# Side-chain swaps in a nanobody directed at a DUF4402 domain-containing protein

The site on this DUF4402 domain-containing protein poses a mixed chemical problem. Aliphatic side chains and glycine-rich strands lie close to both acidic and basic residues, so a binder has to cover nonpolar surface while accommodating charges of either sign. The binder here is a 121-residue nanobody, altered by swaps that a script selects.

Target sequence: MTPYLRTICLLLWLAACGGSGGGGGGIDPRLTRLDIYEAQKLRVLGDPGAGVMGMDMTADDSVPTTGALSLAGFATLRIEIGTDPLVLFGDADLQIDFDTSAAQGAVTNVFGARAGADIADYGGVIDLQSTAVGQDMPLTYAGELSGAGQTLGFAGVMTGVLLGNPVSAFAGGDLEAQVDHDGTIRDGTVVIALEAVSP

Starting nanobody: EVQLVESGGGLVQAGGFLRLSCELRGSFYFKPPVAWFRQAPGKEREFVAGMRRSTYYAEFVKGRFTISRDNAKSTVYLQMSSLKPEDTAIYFCARSDRSLDVEREENLDYWGRGTQVTVSS

In silico complex, binder last:
């Protein structure tokens, strides 16, 4: 199982990859959103461990020099807490302006749980930005999330790449994130996968 | 498919040096944590060196080995110097797709097949 698939499946192994064990007595709509995220993950990032390749990087000479692109998708956020990680998922968006070489976006509508715990919503926003748009596109992220009685501070720079020829997707990741978990710095993983949306 | 391909092993005399290479093949959009482990005959596999945000070394190799990374080539290196017969082992490259301590074998998600290093006296 590839790293990105493991991240998505681990949180919801019983709910997303092995069927829902949901605590609410009906189908939790957040589990339906995970199916959408998983399909998008497979389109953008693939599953290289299973022989499914993700999208090709945008060729350097194929990166637009004018215009704009709106992208939408999802983020996964993993925080290592002892032996049982906290794994979160959320909506993500990014607007890229090729004329100004700038990008802005956000991660919102975050939810997740530790293994065996009930799924909880996390309030707050993680802001995304870049001032260096190109084939390789570092993306600064910063924000605070709160839920399930805890507060999570995120700040860092992820590796980002434009995907598709012509450009039609984006992938970003920080596999060495440091997360402020109620005042304690914990190791974390941040991954986003986005696809172009029609205006 | 994700593959780690080690190379650069071989036979070397005590006091010599080798550079091991590990190519991280597959679709890698990000820079994963990496480590080198070794296994001598009849012994358990043990941590040698790792690289996350910083570099980490097992006490018995500190000062003799250097781990480094060339992200443009998707390659991790282990520069080995002042080699001793007790360094004889199969050396494995490994990576994690999680933000975990790479000194712990259970935290590594993908492993190479290993490359033999033999140090003669």

All structures and outcomes reflect a prediction model's reading of the interface, and none is a laboratory measurement. Numbering is sequential along each chain, not by an antibody scheme, and residues belong to the binder unless assigned to the target. Each design is made from, and compared with, the best so far, called the working design.

## 1. L100A and D109S

In CDR3 of the starting nanobody, L100 rests against target E80 and D109 forms a salt bridge with target R6. When L100A and D109S enter the binder, predicted affinity rises, and both swaps are kept.

Neither new residue holds a steady contact. However, R98 gains a salt bridge to target E80 and no longer lies near target R6, while framework Q3 engages target P48. Better charge pairing around R98 may explain the gain, which cannot be assigned to either swap alone.

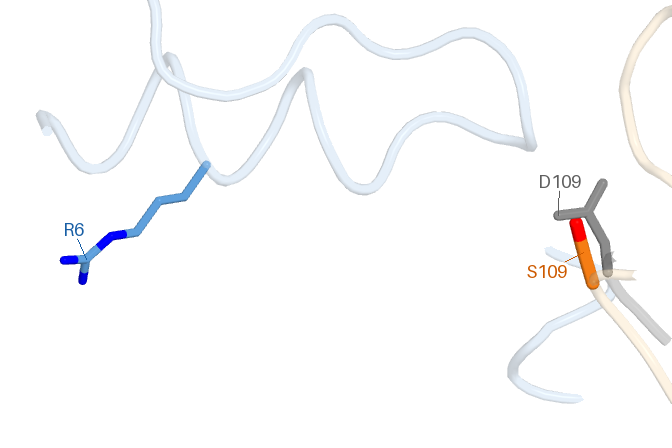
D109S beside target R6, with the old side chain in gray, the new one in orange and target residues in blue. The close-ups each come from a single predicted structure, whose polar contacts are dashed; the text goes by what most predictions agree on, which may be fewer bonds.

## 2. F30W and R53K

F30 in CDR1 covers target W13, A171, G172, G173, L175 and V191. R53 in CDR2 hydrogen-bonds with target E176 and lies against Q178. If the binder takes on F30W and R53K, its engagement is predicted to be impaired, so the working design stands.

The variant cannot be placed reliably. The larger indole may fit the nonpolar patch poorly, or lysine may fail to reproduce arginine's hydrogen bonding.

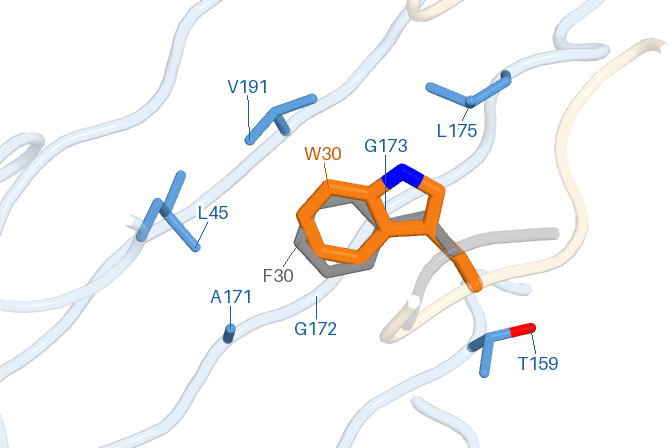
F30W with target L45, T159, A171, G172, G173, L175 and V191.

## 3. F28N and R53Y

F28 in CDR1 has no stable partner, whereas R53 meets target E176 and Q178. The binder with F28N and R53Y is predicted to fall far short of the working design and is set aside.

No dependable pose emerges. Replacing R53 is common to this design and the previous one, which suggests that arginine suits the acidic target E176, although neither design isolates that swap.

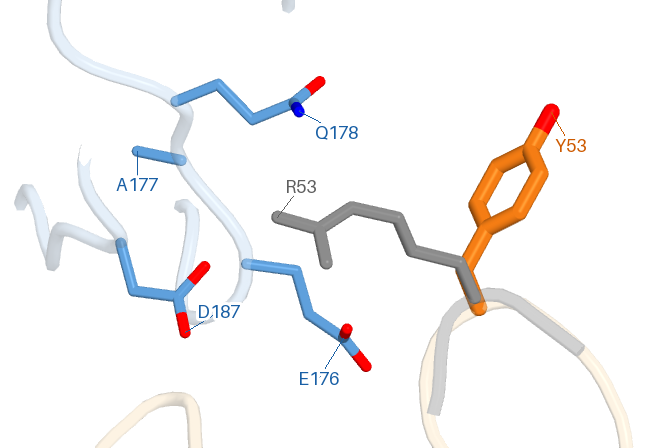
R53Y, laid onto the earlier design's pose, with target E176, A177, Q178 and D187.

## 4. R98S

R98 in CDR3 pairs with target E80 but also presses against the like-charged target R78. The predicted effect of R98S is to strengthen binding greatly, and this becomes the working design.

S98 only grazes target R78, E80, L175 and T189. The pose shifts: S99 now hydrogen-bonds to target E80, V2 replaces Q3 against target P48, and Y29 leaves target M57. Removing bulk and positive charge beside target R78 probably outweighs the lost salt bridge.

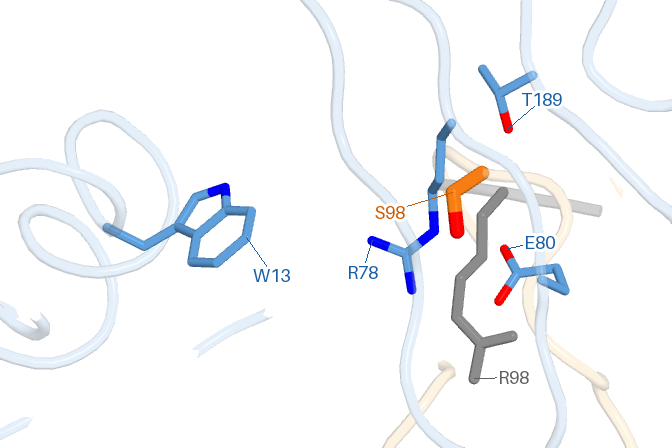
R98S with target W13, R78, E80 and T189.

## 5. F28Y and E103R

Neither F28 in CDR1 nor E103 in CDR3 touches the target consistently. The variant with F28Y and E103R shows better predicted binding, and both swaps are carried forward.

Y28 and R103 also lack steady partners, so the contacts do not explain the improvement.

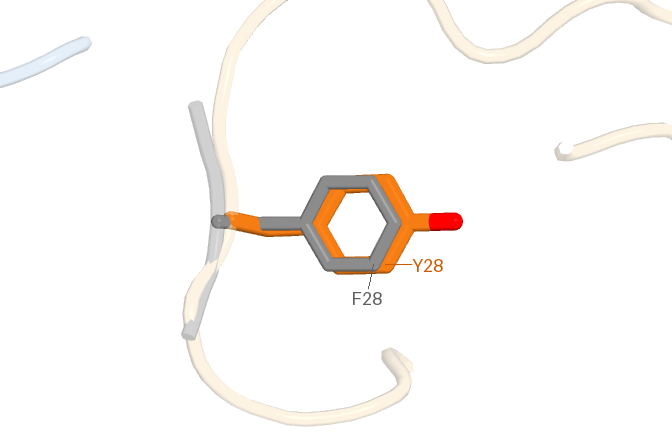
F28Y, with no target residue near enough to be drawn.

## 6. F30M

The F30 ring now spans target T159, A171, G172, G173, L175 and V191. F30M is computed to be unfavorable for binding and is not kept.

M30 reaches only target G173. Its neighbor Y29 also loses hydrogen bonds to the backbone of target V44 and M55, along with packing on L163. A flat, rigid ring probably covers the glycine-rich strand better than a flexible thioether does, and may help to position Y29.

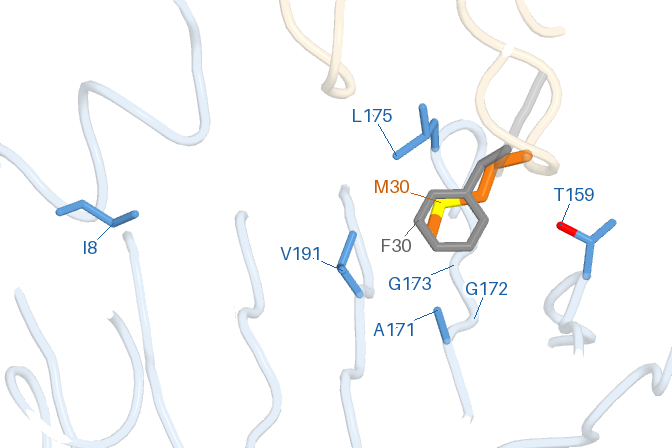
F30M with target I8, T159, A171, G172, G173, L175 and V191.

## 7. R52K and S99R

R52 in CDR2 forms a salt bridge with target D187. S99 in CDR3 sits against that same residue and hydrogen-bonds to target E80, G188 and T189. When R52K and S99R are introduced, predicted affinity falls sharply, and the pair is discarded.

The binding geometry is uncertain. Arginine is probably too long for the close polar contacts that serine makes, though lysine at 52 may also contribute despite retaining the charge.

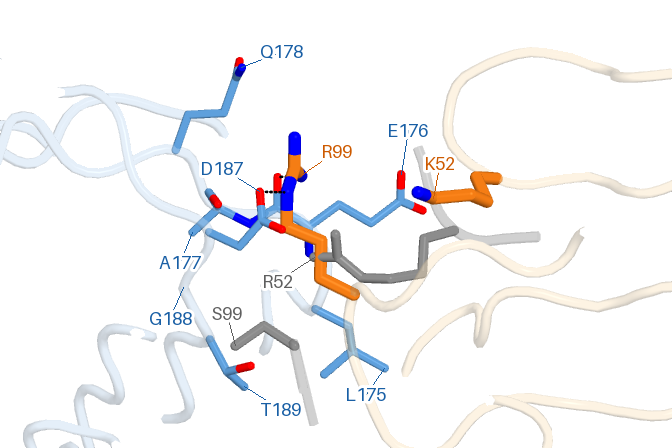
S99R and R52K with target L175 to Q178 and D187 to T189.

## 8. S99R and R104Q

S99 bonds to target E80, G188 and T189, while R104, further along CDR3, merely brushes target T83. If the binder adopts S99R and R104Q, its engagement is expected to be severely impaired, and neither swap is retained.

Again there is no reliable pose. S99R has now accompanied a large loss with different partners, making it the likelier cause, although it is not tested alone.

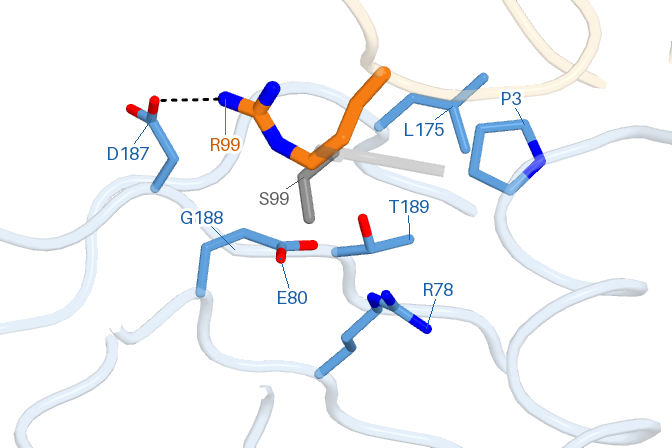
S99R with target P3, R78, E80, L175, D187, G188 and T189.

## 9. P33E and A100R

P33 in CDR1 lies against target L175, and the backbone of A100 in CDR3 hydrogen-bonds to target E80. The binder with P33E and A100R is predicted to underperform the working design by a wide margin and is dropped.

Its contacts cannot be assigned with confidence. A carboxylate would plausibly be a poor neighbor for leucine, losing proline may loosen CDR1, and arginine could crowd the region around S99.

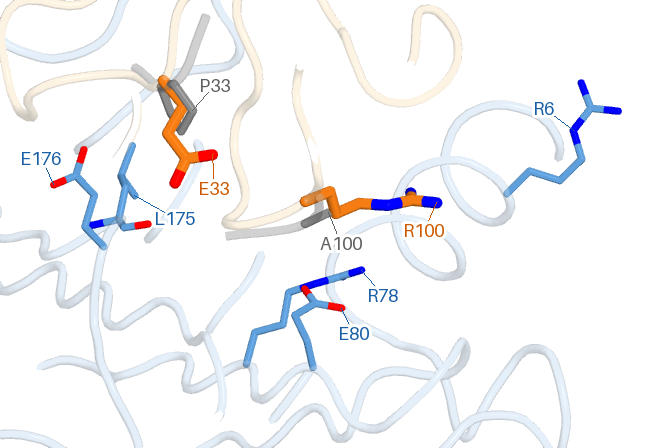
P33E and A100R with target R6, R78, E80, L175 and E176.

## 10. Y29T and F30L

In CDR1, Y29 contacts target L45, V161 and L163 and hydrogen-bonds to the backbone of target V44 and M55, while F30 covers the glycine-rich patch. What Y29T and F30L do to modelled binding is weaken it greatly, so the working design is unchanged.

In a shifted pose, T29 meets only target L175 and L30 only target T159. Y28 takes over contacts with target M55 and L163, and S99 loses its packing against target T189. The smaller side chains apparently cannot cover the surface that the two rings occupied.

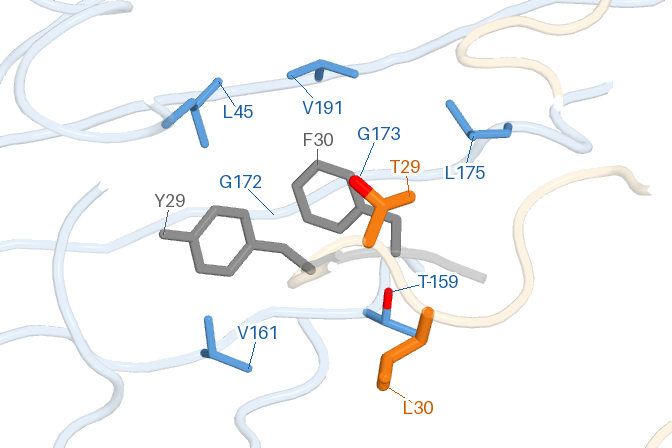
F30L and Y29T with target L45, T159, V161, G172, G173, L175 and V191.

## 11. S98I and E106V

Within CDR3, S98 lightly touches target R78, L175 and T189, and E106 has no regular partner. The variant with S98I and E106V shows much poorer predicted binding and is not carried forward.

I98 packs against target R78 and T189, the V106 backbone bonds to target R6, and Y29 regains target M57. Meanwhile, S99 loses target E80 and Y29 loses its bond to target V44. S99 also lacked the E80 bond with arginine at 98, so bulk there may displace it, though E106V could share responsibility.

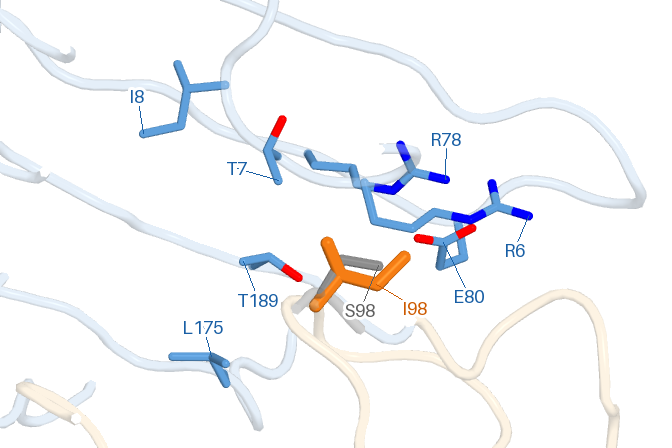
S98I with target R6, T7, I8, R78, E80, L175 and T189.

## 12. K31V and E106L

K31 in CDR1 skims target L175, and E106 makes no lasting contact. K31V and E106L together have essentially no effect on predicted binding and are not adopted.

V31 and L106 remain just as peripheral, which probably explains the tolerance. In CDR2, R52 gains packing against target E176, while R53 trades its hydrogen bond to that residue's backbone and its contact with target Q178 for a salt bridge to E176.

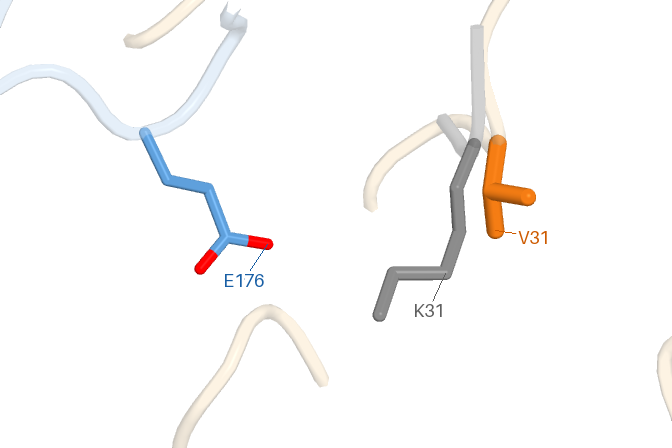
K31V with target E176.

## 13. S109N

S109 in CDR3 makes only glancing contact with target M1. When S109N is introduced, predicted affinity holds about level, and the working design keeps serine.

N109 has no steady partner, consistent with a position that now contributes little directly.

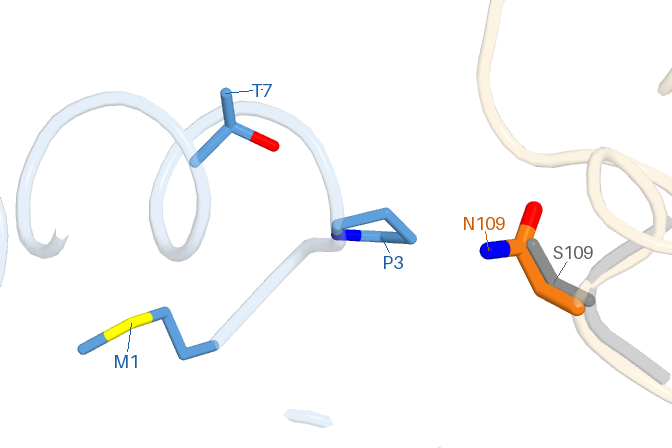
S109N with target M1, P3 and T7.

## 14. S109T

This swap adds a methyl group to the same serine beside target M1. If the binder takes on S109T, its engagement is expected to be roughly preserved, and serine again stays.

The pose shifts, but T109 forms no persistent contact. Small, neutral polar residues appear interchangeable here.

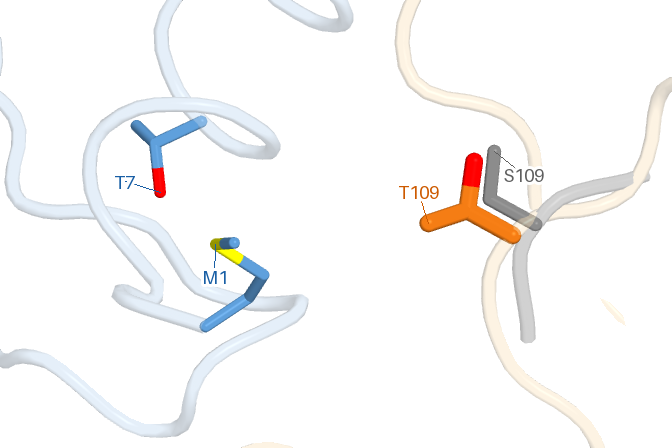
S109T with target M1 and T7.

## 15. S99K and Y110F

In CDR3, S99 hydrogen-bonds to target E80, G188 and T189, while Y110 rests on target G49 and bonds to its backbone. The binder with S99K and Y110F is predicted to trail the working design by far and is set aside.

No trustworthy pose results. A long cation at 99 again seems likely to disrupt serine's network, although removing the Y110 hydroxyl may add to the loss.

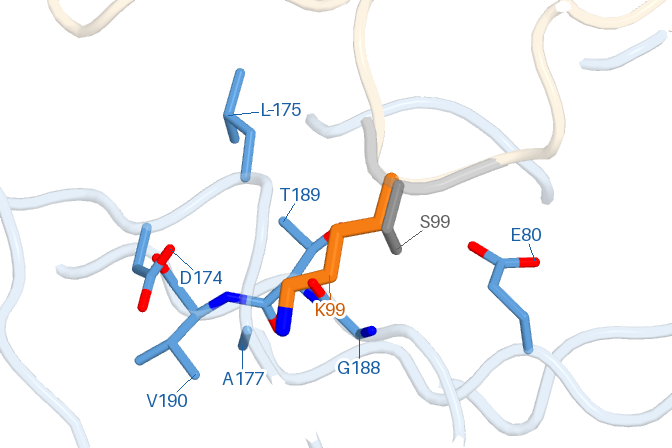
S99K, laid onto the earlier design's pose, with target residues including E80, L175, G188 and T189.

## The final design and the target's preferences

The best overall is design 5, which carries F28Y, R98S, L100A, E103R and D109S. It is predicted to bind far better than the starting nanobody, and its interface is modelled with moderate confidence.

Final sequence: EVQLVESGGGLVQAGGFLRLSCELRGSYYFKPPVAWFRQAPGKEREFVAGMRRSTYYAEFVKGRFTISRDNAKSTVYLQMSSLKPEDTAIYFCARSDSSADVRREENLSYWGRGTQVTVSS

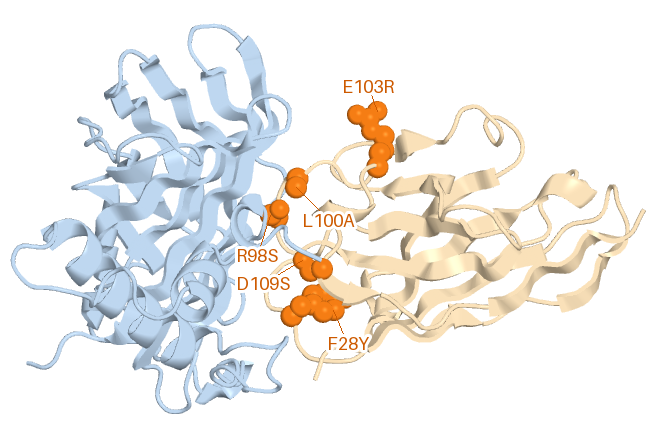
The final complex, with the target in pale blue, the binder in pale orange and side chains that differ from the start as orange spheres.

The predictions favor an aromatic pair in CDR1: tyrosine at 29, combining nonpolar packing with bonds to the target backbone, and phenylalanine at 30, covering target A171 to G173. In CDR3 they favor small residues at 98 to 100, with S99 bonded to target E80, G188 and T189. P33, R52, R53 and Y110 supply supporting contacts and appear worth keeping, although each is changed only alongside another swap. Positions 31, 106 and 109 tolerate some variation.

The predictions argue against replacing the rings at 29 and 30, placing bulk or positive charge at 98 beside target R78, and putting a long basic side chain at 99.